# Mutating a nanobody against the flagellar protein FliJ

The target, FliJ from a Phycisphaerae bacterium: MRRFRFPLQTLLKVRKLREREAKRKVAAQRADIARLDRLNEATWAEISAQHAGLLQNQQQPFIKPADLARTRTWIAHLRATIAQRTLLRAEMTARLQQLQSEYNAARQEARIIEKLRQRRWDEYRRQRDRKEQSAADELAQQLQTKAAGDSAGPRLTAAVP

The starting nanobody, numbered sequentially along its chain: QVQLQESGGGLVQPGGSLTLSCAASGYTDSIYLMGWFRQAPGKENEGVAAIRSDDGTPTYADSVKGRFTISRDNAKDTVYLRMNSLKPEDTAIYYCASLPKGSRFLGRDWYWGQGTQVTVSS

The predicted pose of the binder on its target:
């Protein structure tokens, strides 16, 4: 009985590798977006803390105007940083959609070959099963002939004309 | 290590059009993304549009989608922002910026041009 052999096995391997790499790219992009979001959350938290400090300092009569100006300049810097990350996040999101589309396409291409392999395996299995059944039927018939011959063979061979 | 020079700003009537240019020089192979930001008096800095250096894929802020087009010159490290249907709200200093490959998104990673004024007024 010959082994199952799939003539497009190398193509299947290549398509599965491409699918796996595309999936990795999607995951990496999602991780980068999540990291960006955490950085922005931290920056907003710092802006909130600076605003609270600025409000408290303005209630004190001996605070220097230069200290207030430095705080306002720092808040402006933090807000500019968020604006930069907002545009970058939009770019990263558009890229994620592109990477997801590429992954879906690569998955579909691999599934086509996987389905063909399944059909070839089913055909092989049916052919193997038919050959095994034919061999079993032939053996059973040989054993019936031998059993009938053994029951009559020695004395029949001697008595036969 | 990247230098950016904007040009093309000016005064234009509402509904008019204007094209900004940004020429990058120096270590331009390190650029991941180039884009435009704007700063209007009394308003916060706003990202406008960006284009990827590798494949030219553009990204736009919602406020400019359908009116602005970002593009690049494949033979030169120059990025353009074509602005149509301009509104008084588009009045701002427009800054070109570039983000290097391998950025960690810390906000100090961008290289900035000097800015070019766009004024939309009747």
């Amino acid at each position: 009985m010959r082994r199952f052999r799939f003539p497009l096995q190398t193509l299947l391997k290549v398509r599965k590798l491409r699918e796996r790499e595309a999936k990795r790219k999607v995951a990496a992009q999602r991780a980068d977006i999540a990291r960006l979001d955490r950085l922005n959350e931290a920056t907003w938290a710092e802006i909130s803390a600076q605003h609270a400090g600025l409000l408290q300092n303005q209630q004190q009569p001996f605070i220097k105007p230069a200290d207030l100006a430095r705080t306002r300049t720092w808040i402006a810097h933090l807000r500019a940083t968020i604006a930069q990350r907002t545009l970058l996040r939009a770019e990263m999101t558009a890229r994620l959609q592109q990477l997801q589309s590429e992954y879906n396409a690569a998955r579909q291409e691999a599934r086509i070959i996987e389905k063909l392999r399944q059909r070839r395996w089913d055909e092989y299995r049916r052919q193997r099963d038919r050959k095994e059944q034919s061999a079993a039927d032939e053996l059973a018939q040989q054993l019936q002939t031998k059993a009938a011959g053994d029951s009559a063979g020695p004395r029949l061979t001697a008595a036969v004309p | 290590q990247v230098q950016l020079q904007e040009s093309g700003g000016g005064l234009v009537q509402p509904g008019g059009s204007l094209t900004l240019s940004c020429a990058a020089s120096g270590y331009t192979d390190s650029i991941y993304l180039m884009g435009w930001f704007r700063q209007a008096p009394g308003k916060e800095n706003e990202g406008v549009a960006a284009i990827r250096s590798d494949d030219g894929t553009p990204t736009y802020a919602d406020s400019v989608k359908g009116r602005f087009t970002i593009s690049r010159d494949n033979a030169k490290d120059t990025v353009y922002l074509r602005m149509n249907s301009l509104k008084p709200e588009d009045t701002a200093i427009y800054y070109c910026a570039s983000l290097p490959k391998g950025s960690r998104f810390l906000g100090r990673d961008w290289y900035w041009g000097q800015g070019t004024q766009v004024t939309v007024s009747s």

The site is helical. On the target, L36, L87, L88 and M92 offer hydrophobic surface among charged residues such as D32, R35, R85, E91 and R95. The nanobody's CDR1 and CDR2 meet E91, its CDR3 reaches toward D32, and its framework covers Q84 and L87.

All structures and outcomes here are computed predictions, with no laboratory measurement behind them. Each round is compared with the baseline, the best design so far.

## Round 1: F105L

The binder's F105, in CDR3, lies against target D32, L36, L88 and M92, and its backbone hydrogen-bonds to R85. Grafting F105L onto the starting design improves its predicted grip, and this variant becomes the baseline.

L105 keeps only the D32 contact. Its neighbor R104 gives up a backbone hydrogen bond to target R35, but now hydrogen-bonds to Q29, forms a salt bridge with D32 and rests on M92. The smaller side chain may let the loop settle differently.

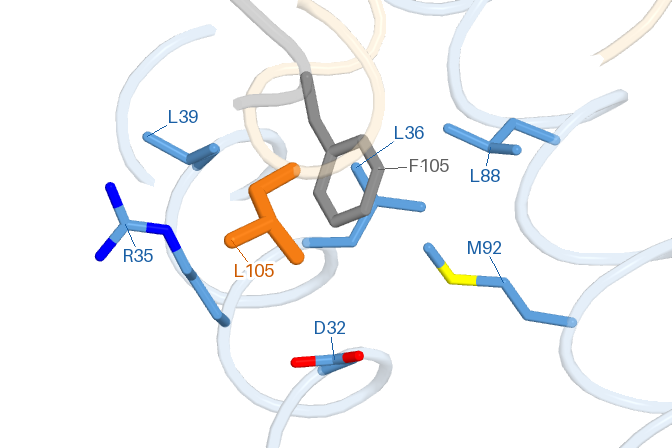
F105L near target D32, L36, L88 and M92, with the old side chain gray, the new one orange and target residues blue. Dashes in these pictures mark polar contacts in a single prediction; the text follows the consensus of the predictions, so the two can differ.

## Round 2: R108V

R108, in CDR3, sits near the like charge of target R85. Following R108V, the modelled complex is about equally stable, so the baseline stays.

Valine removes the charge and touches target T81, apparently to little net effect.

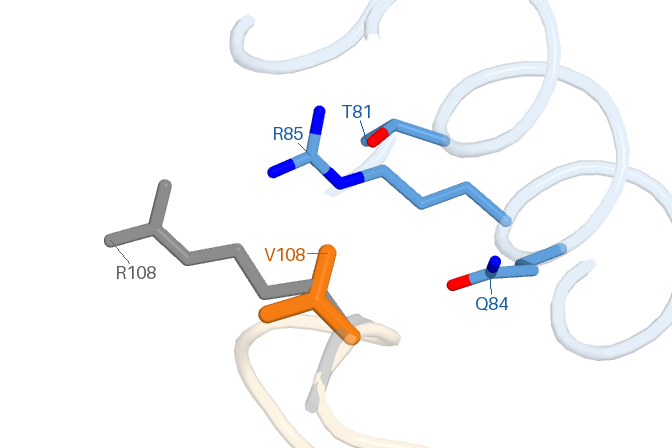
R108V near target T81, Q84 and R85.

## Round 3: R108E

This mutation reverses the binder's charge beside target R85. Given R108E, the variant is expected to fall short of the baseline in binding.

E108 forms a salt bridge with R85 and contacts T81, while binder R104 leaves target M92. The new ion pair may not repay the disturbance to the loop.

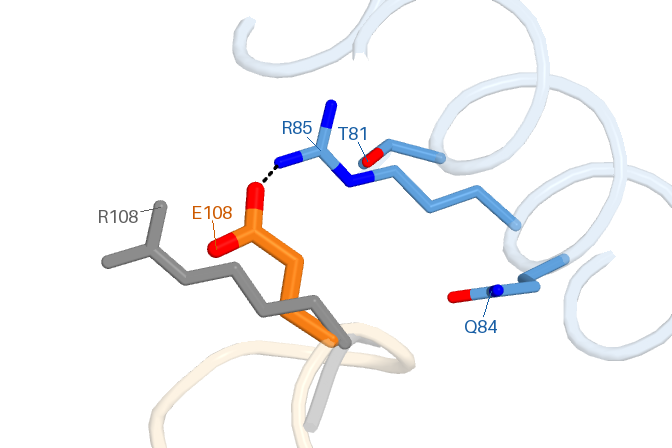
R108E near target T81, Q84 and R85.

## Round 4: D55E and D109E

D55, in CDR2, has no lasting target contact, and D109, in CDR3, only grazes target Q84. If D55E and D109E are introduced, the predicted verdict for binding is severe impairment.

The variant cannot be placed reliably on the target. Both mutations preserve charge, and the contacts do not explain the loss.

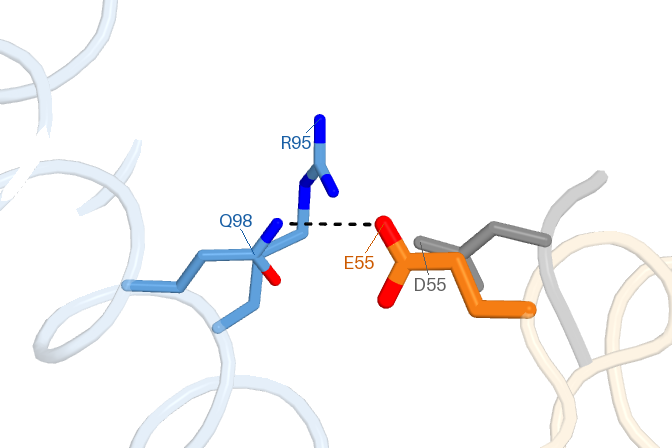
D55E near target R95 and Q98.

## Round 5: R52Y and L106M

R52, in CDR2, forms a salt bridge with target E91 and lies against R95 despite their like charges. In CDR3, the backbone of L106 hydrogen-bonds to target R85. Grafting R52Y and L106M onto the baseline greatly loosens its predicted grip.

No dependable pose emerges. Tyrosine cannot supply the salt bridge, a plausible cost, but L106M may also contribute.

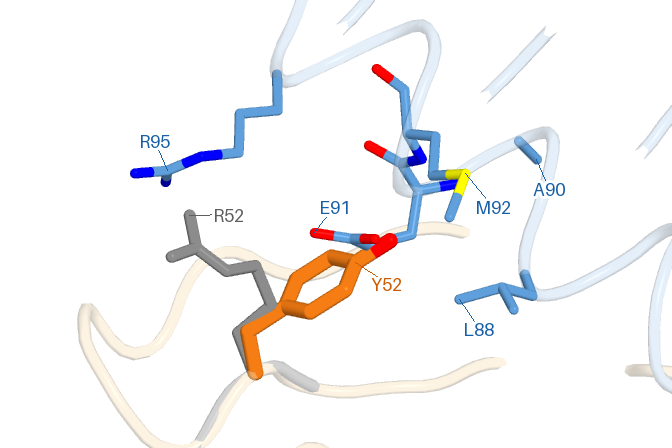
R52Y laid onto the earlier pose, near target E91 and R95.

## Round 6: R52K and L106R

The same binder positions, facing target E91 and R85, now both receive positive side chains. Following R52K and L106R, the complex is predicted to be far less stable.

The placement is again uncertain. Lysine may be a poor substitute at E91, or R106 may be repelled by the target's arginines; this pair cannot separate the two.

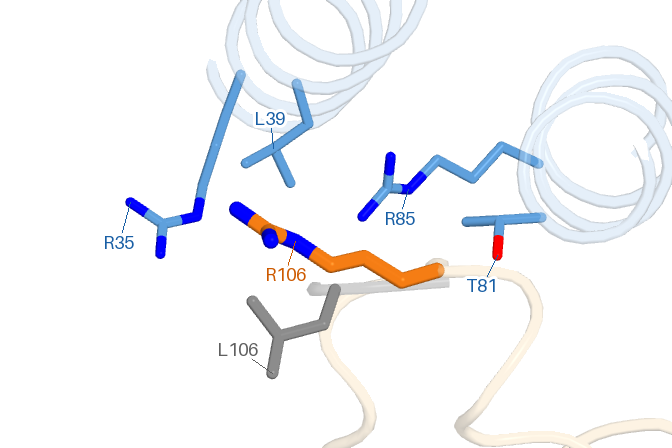
L106R laid onto the earlier pose, near target R35, L39 and R85.

## Round 7: R52W and W110H

Binder R52 pairs with target E91, while W110, in CDR3, rests on target Q84. Given R52W and W110H, the variant is expected to bind less well than the baseline.

The nanobody adopts a different pose, with W52 against target W44, R79 and I82, and H110 brushing T86 and R89. Either mutation could have dislodged it.

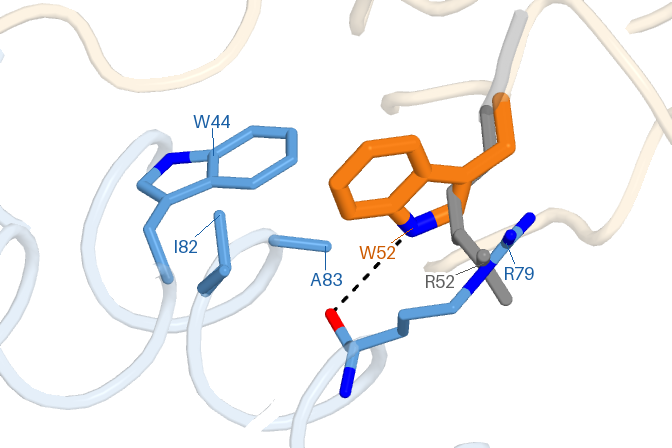
R52W, with the old binder laid onto the new pose, near target W44, R79 and I82.

## Round 8: R104K

R104, in CDR3, engages target Q29, D32 and M92. If R104K is introduced, the computed verdict for binding is impairment.

K104 holds no persistent contact, although binder L105 gains one with target L36. Positive charge alone seems insufficient to reproduce arginine's interactions.

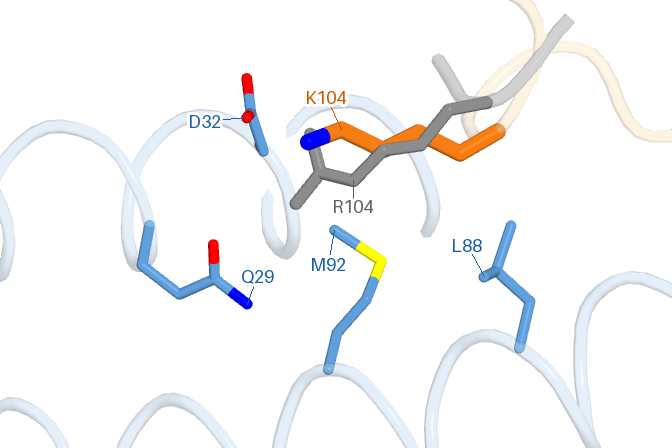
R104K near target Q29, D32 and M92.

## Round 9: R104Q

A neutral amide replaces the binder arginine that bridges to target D32. Grafting R104Q onto the baseline loosens its modelled grip.

Q104 lies on target L88 instead, and binder L106 loses its backbone hydrogen bond to R85. The new packing probably fails to make up for the lost polar bonds.

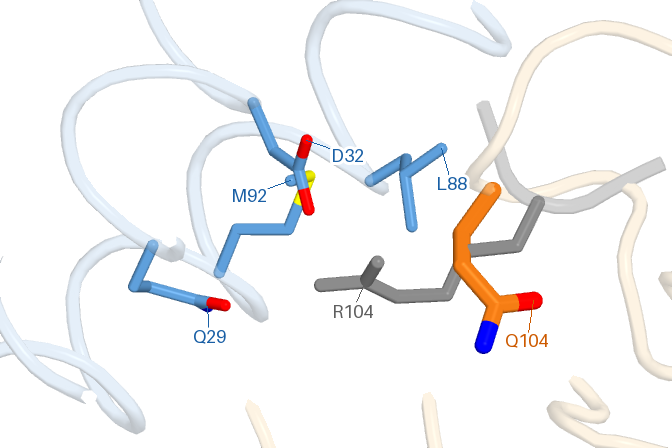
R104Q near target Q29, D32, L88 and M92.

## Round 10: T59F and R108Y

T59, in CDR2, sits against target A90 and E91, and binder R108 is near target R85. Following T59F and R108Y, the predicted complex is much less stable.

There is no trustworthy pose. Either aromatic ring might crowd the interface, but neither is tested alone.

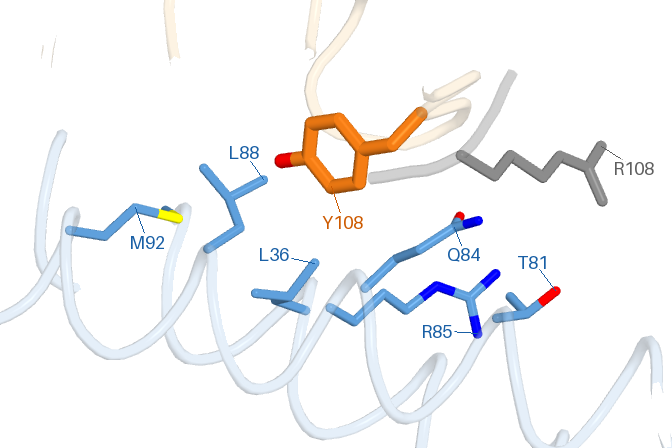
R108Y near target T81, Q84, R85 and L88.

## Round 11: R104N

Binder R104, with its links to target Q29, D32 and M92, now becomes a shorter amide. Given R104N, the variant is expected to roughly equal the baseline in binding, and the baseline stands.

N104 hydrogen-bonds to target R35. Binder L106 trades its bond with R85 for packing on R35 and L36, L105 leaves D32, and R52 gains a hydrogen bond to target Q98. These gains may offset the losses, suggesting that the D32 salt bridge is replaceable.

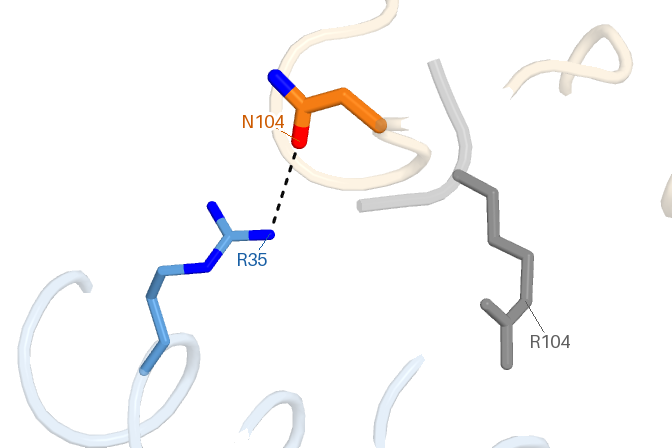
R104N, with the old binder laid onto the new pose, near target R35.

## Round 12: R52L and L106D

Binder R52 pairs with target E91, and the L106 backbone bonds to target R85. If R52L and L106D are introduced, a large impairment of binding is predicted.

The pose is unresolved. Leucine cannot pair with E91, and aspartate puts charge where a hydrophobic side chain was, so either may be responsible.

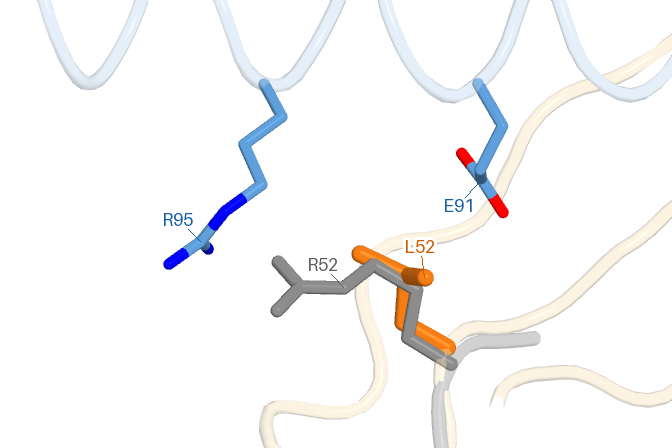
R52L near target E91 and R95.

## Round 13: R104W

A large aromatic replaces the binder arginine spanning target Q29, D32 and M92. Grafting R104W onto the baseline weakens its predicted hold.

W104 covers target D32, L88 and M92 without arginine's polar bonds, and binder L106 loses its bond to R85. As with glutamine, packing seems inadequate compensation.

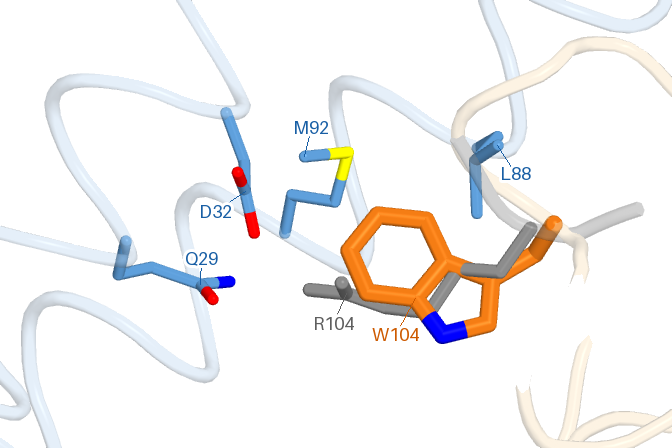
R104W near target Q29, D32, L88 and M92.

## Round 14: G107K

G107, in CDR3, lightly touches target L36, T81, Q84, R85 and L88. Following G107K, the computed complex is less stable.

K107 finds no regular partner. Binder L106 settles against target R35, L36 and L39, while R104 loses Q29, D32 and M92. Glycine probably fits a tight space that lysine cannot occupy without shifting the loop.

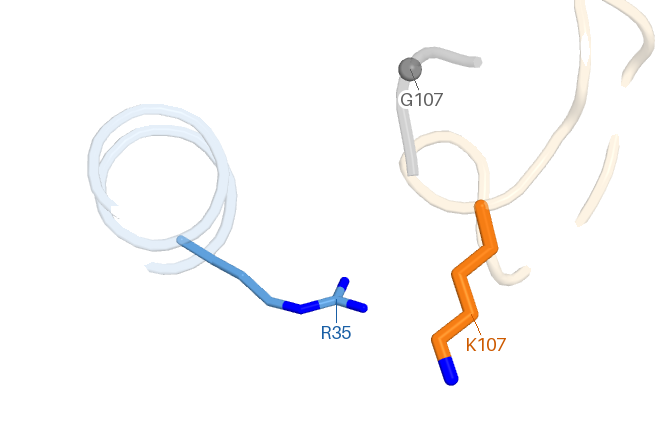
G107K, with the old binder laid onto the new pose, near target R35.

## Round 15: R52K

Binder R52, the partner of target E91, now changes by itself. Given R52K, the variant is expected to fall far short of the baseline in binding.

No convincing pose remains, so this mutation alone could account for round 6. Arginine's reach and flat, hydrogen-bonding guanidinium group probably matter beyond its charge.

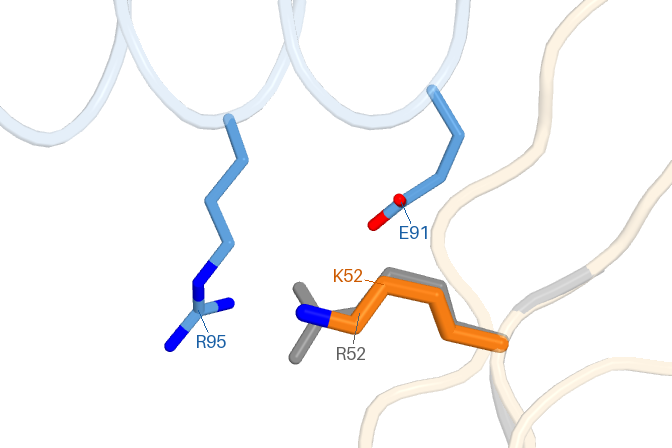
R52K laid onto the earlier pose, near target E91 and R95.

## Round 16: Y32D

The binder's Y32, in CDR1, lies against target E91 and hydrogen-bonds to it. If Y32D is introduced, the modelled verdict for binding is heavy impairment.

The new aspartate forms a salt bridge with target R95, but the E91 contacts vanish, and binder R104 loses its partners too. Replacing a hydrogen-bond donor with a negative charge near E91 likely unsettles the wider interface.

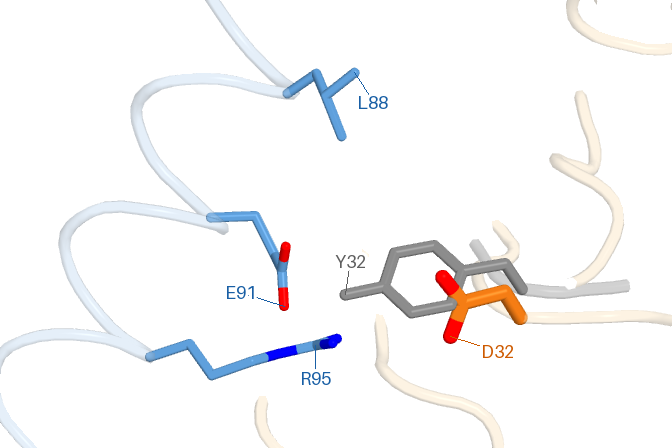
Y32D near target L88, E91 and R95.

## Round 17: G102S and R108V

In CDR3, G102 has no consistent target contact, and R108 lies near target R85. Grafting G102S and R108V onto the baseline improves its predicted grip, and both are kept.

S102 also stays clear of the target, while V108 skims T81, Q84 and R85. Since R108V alone changed little, the gain may come from serine restraining the loop or from the combination. The contacts do not settle this.

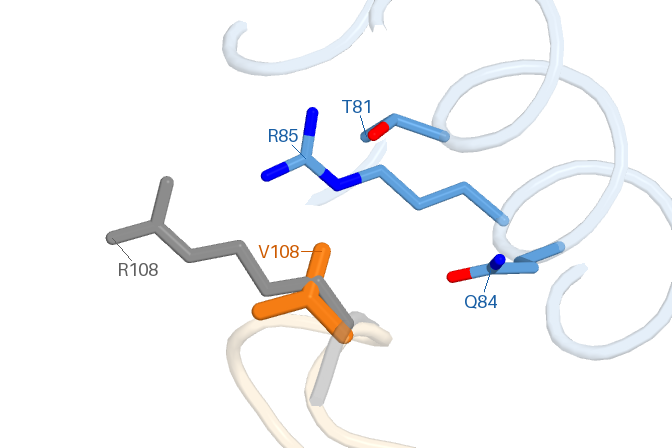
R108V near target T81, Q84 and R85.

## The resulting design

The best design carries G102S, F105L and R108V: QVQLQESGGGLVQPGGSLTLSCAASGYTDSIYLMGWFRQAPGKENEGVAAIRSDDGTPTYADSVKGRFTISRDNAKDTVYLRMNSLKPEDTAIYYCASLPKSSRLLGVDWYWGQGTQVTVSS

It is predicted to bind far better than the starting nanobody, with moderate confidence in the modelled interface.

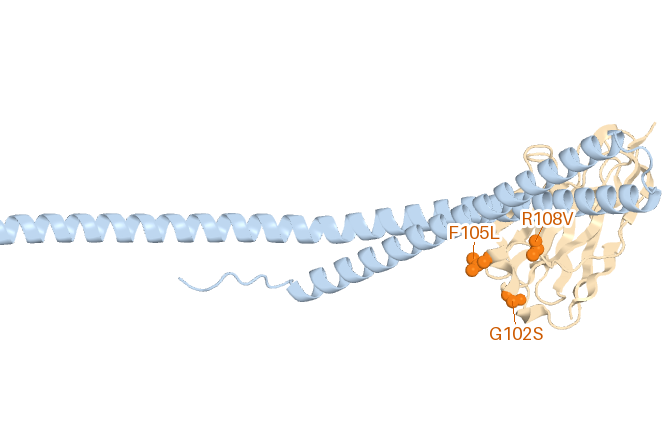
The final complex, with the target pale blue, the binder pale orange and the changed side chains as orange spheres.

## What this target wants

The predictions favor keeping binder Y32 and R52 around target E91, the tyrosine for packing and hydrogen bonding and the arginine for its salt bridge. Binder D54 pairs with the nearby target R95. Binder L33, F37, A50, L99, W110 and W112 cover target Q84, L87 and L88, and E44 pairs with R79, though none of these is mutated alone.

In CDR3, the predictions favor leucine over phenylalanine at 105, glycine at 107, and serine at 102 together with valine at 108. Position 104 does best with a side chain that forms polar bonds: arginine to target Q29 and D32 or, about equally, asparagine to R35.

They disfavor lysine in place of R52, R104 or G107, and glutamine or tryptophan at 104. They also disfavor acids at binder positions 32 and 108, where a new salt bridge comes with lost contacts elsewhere.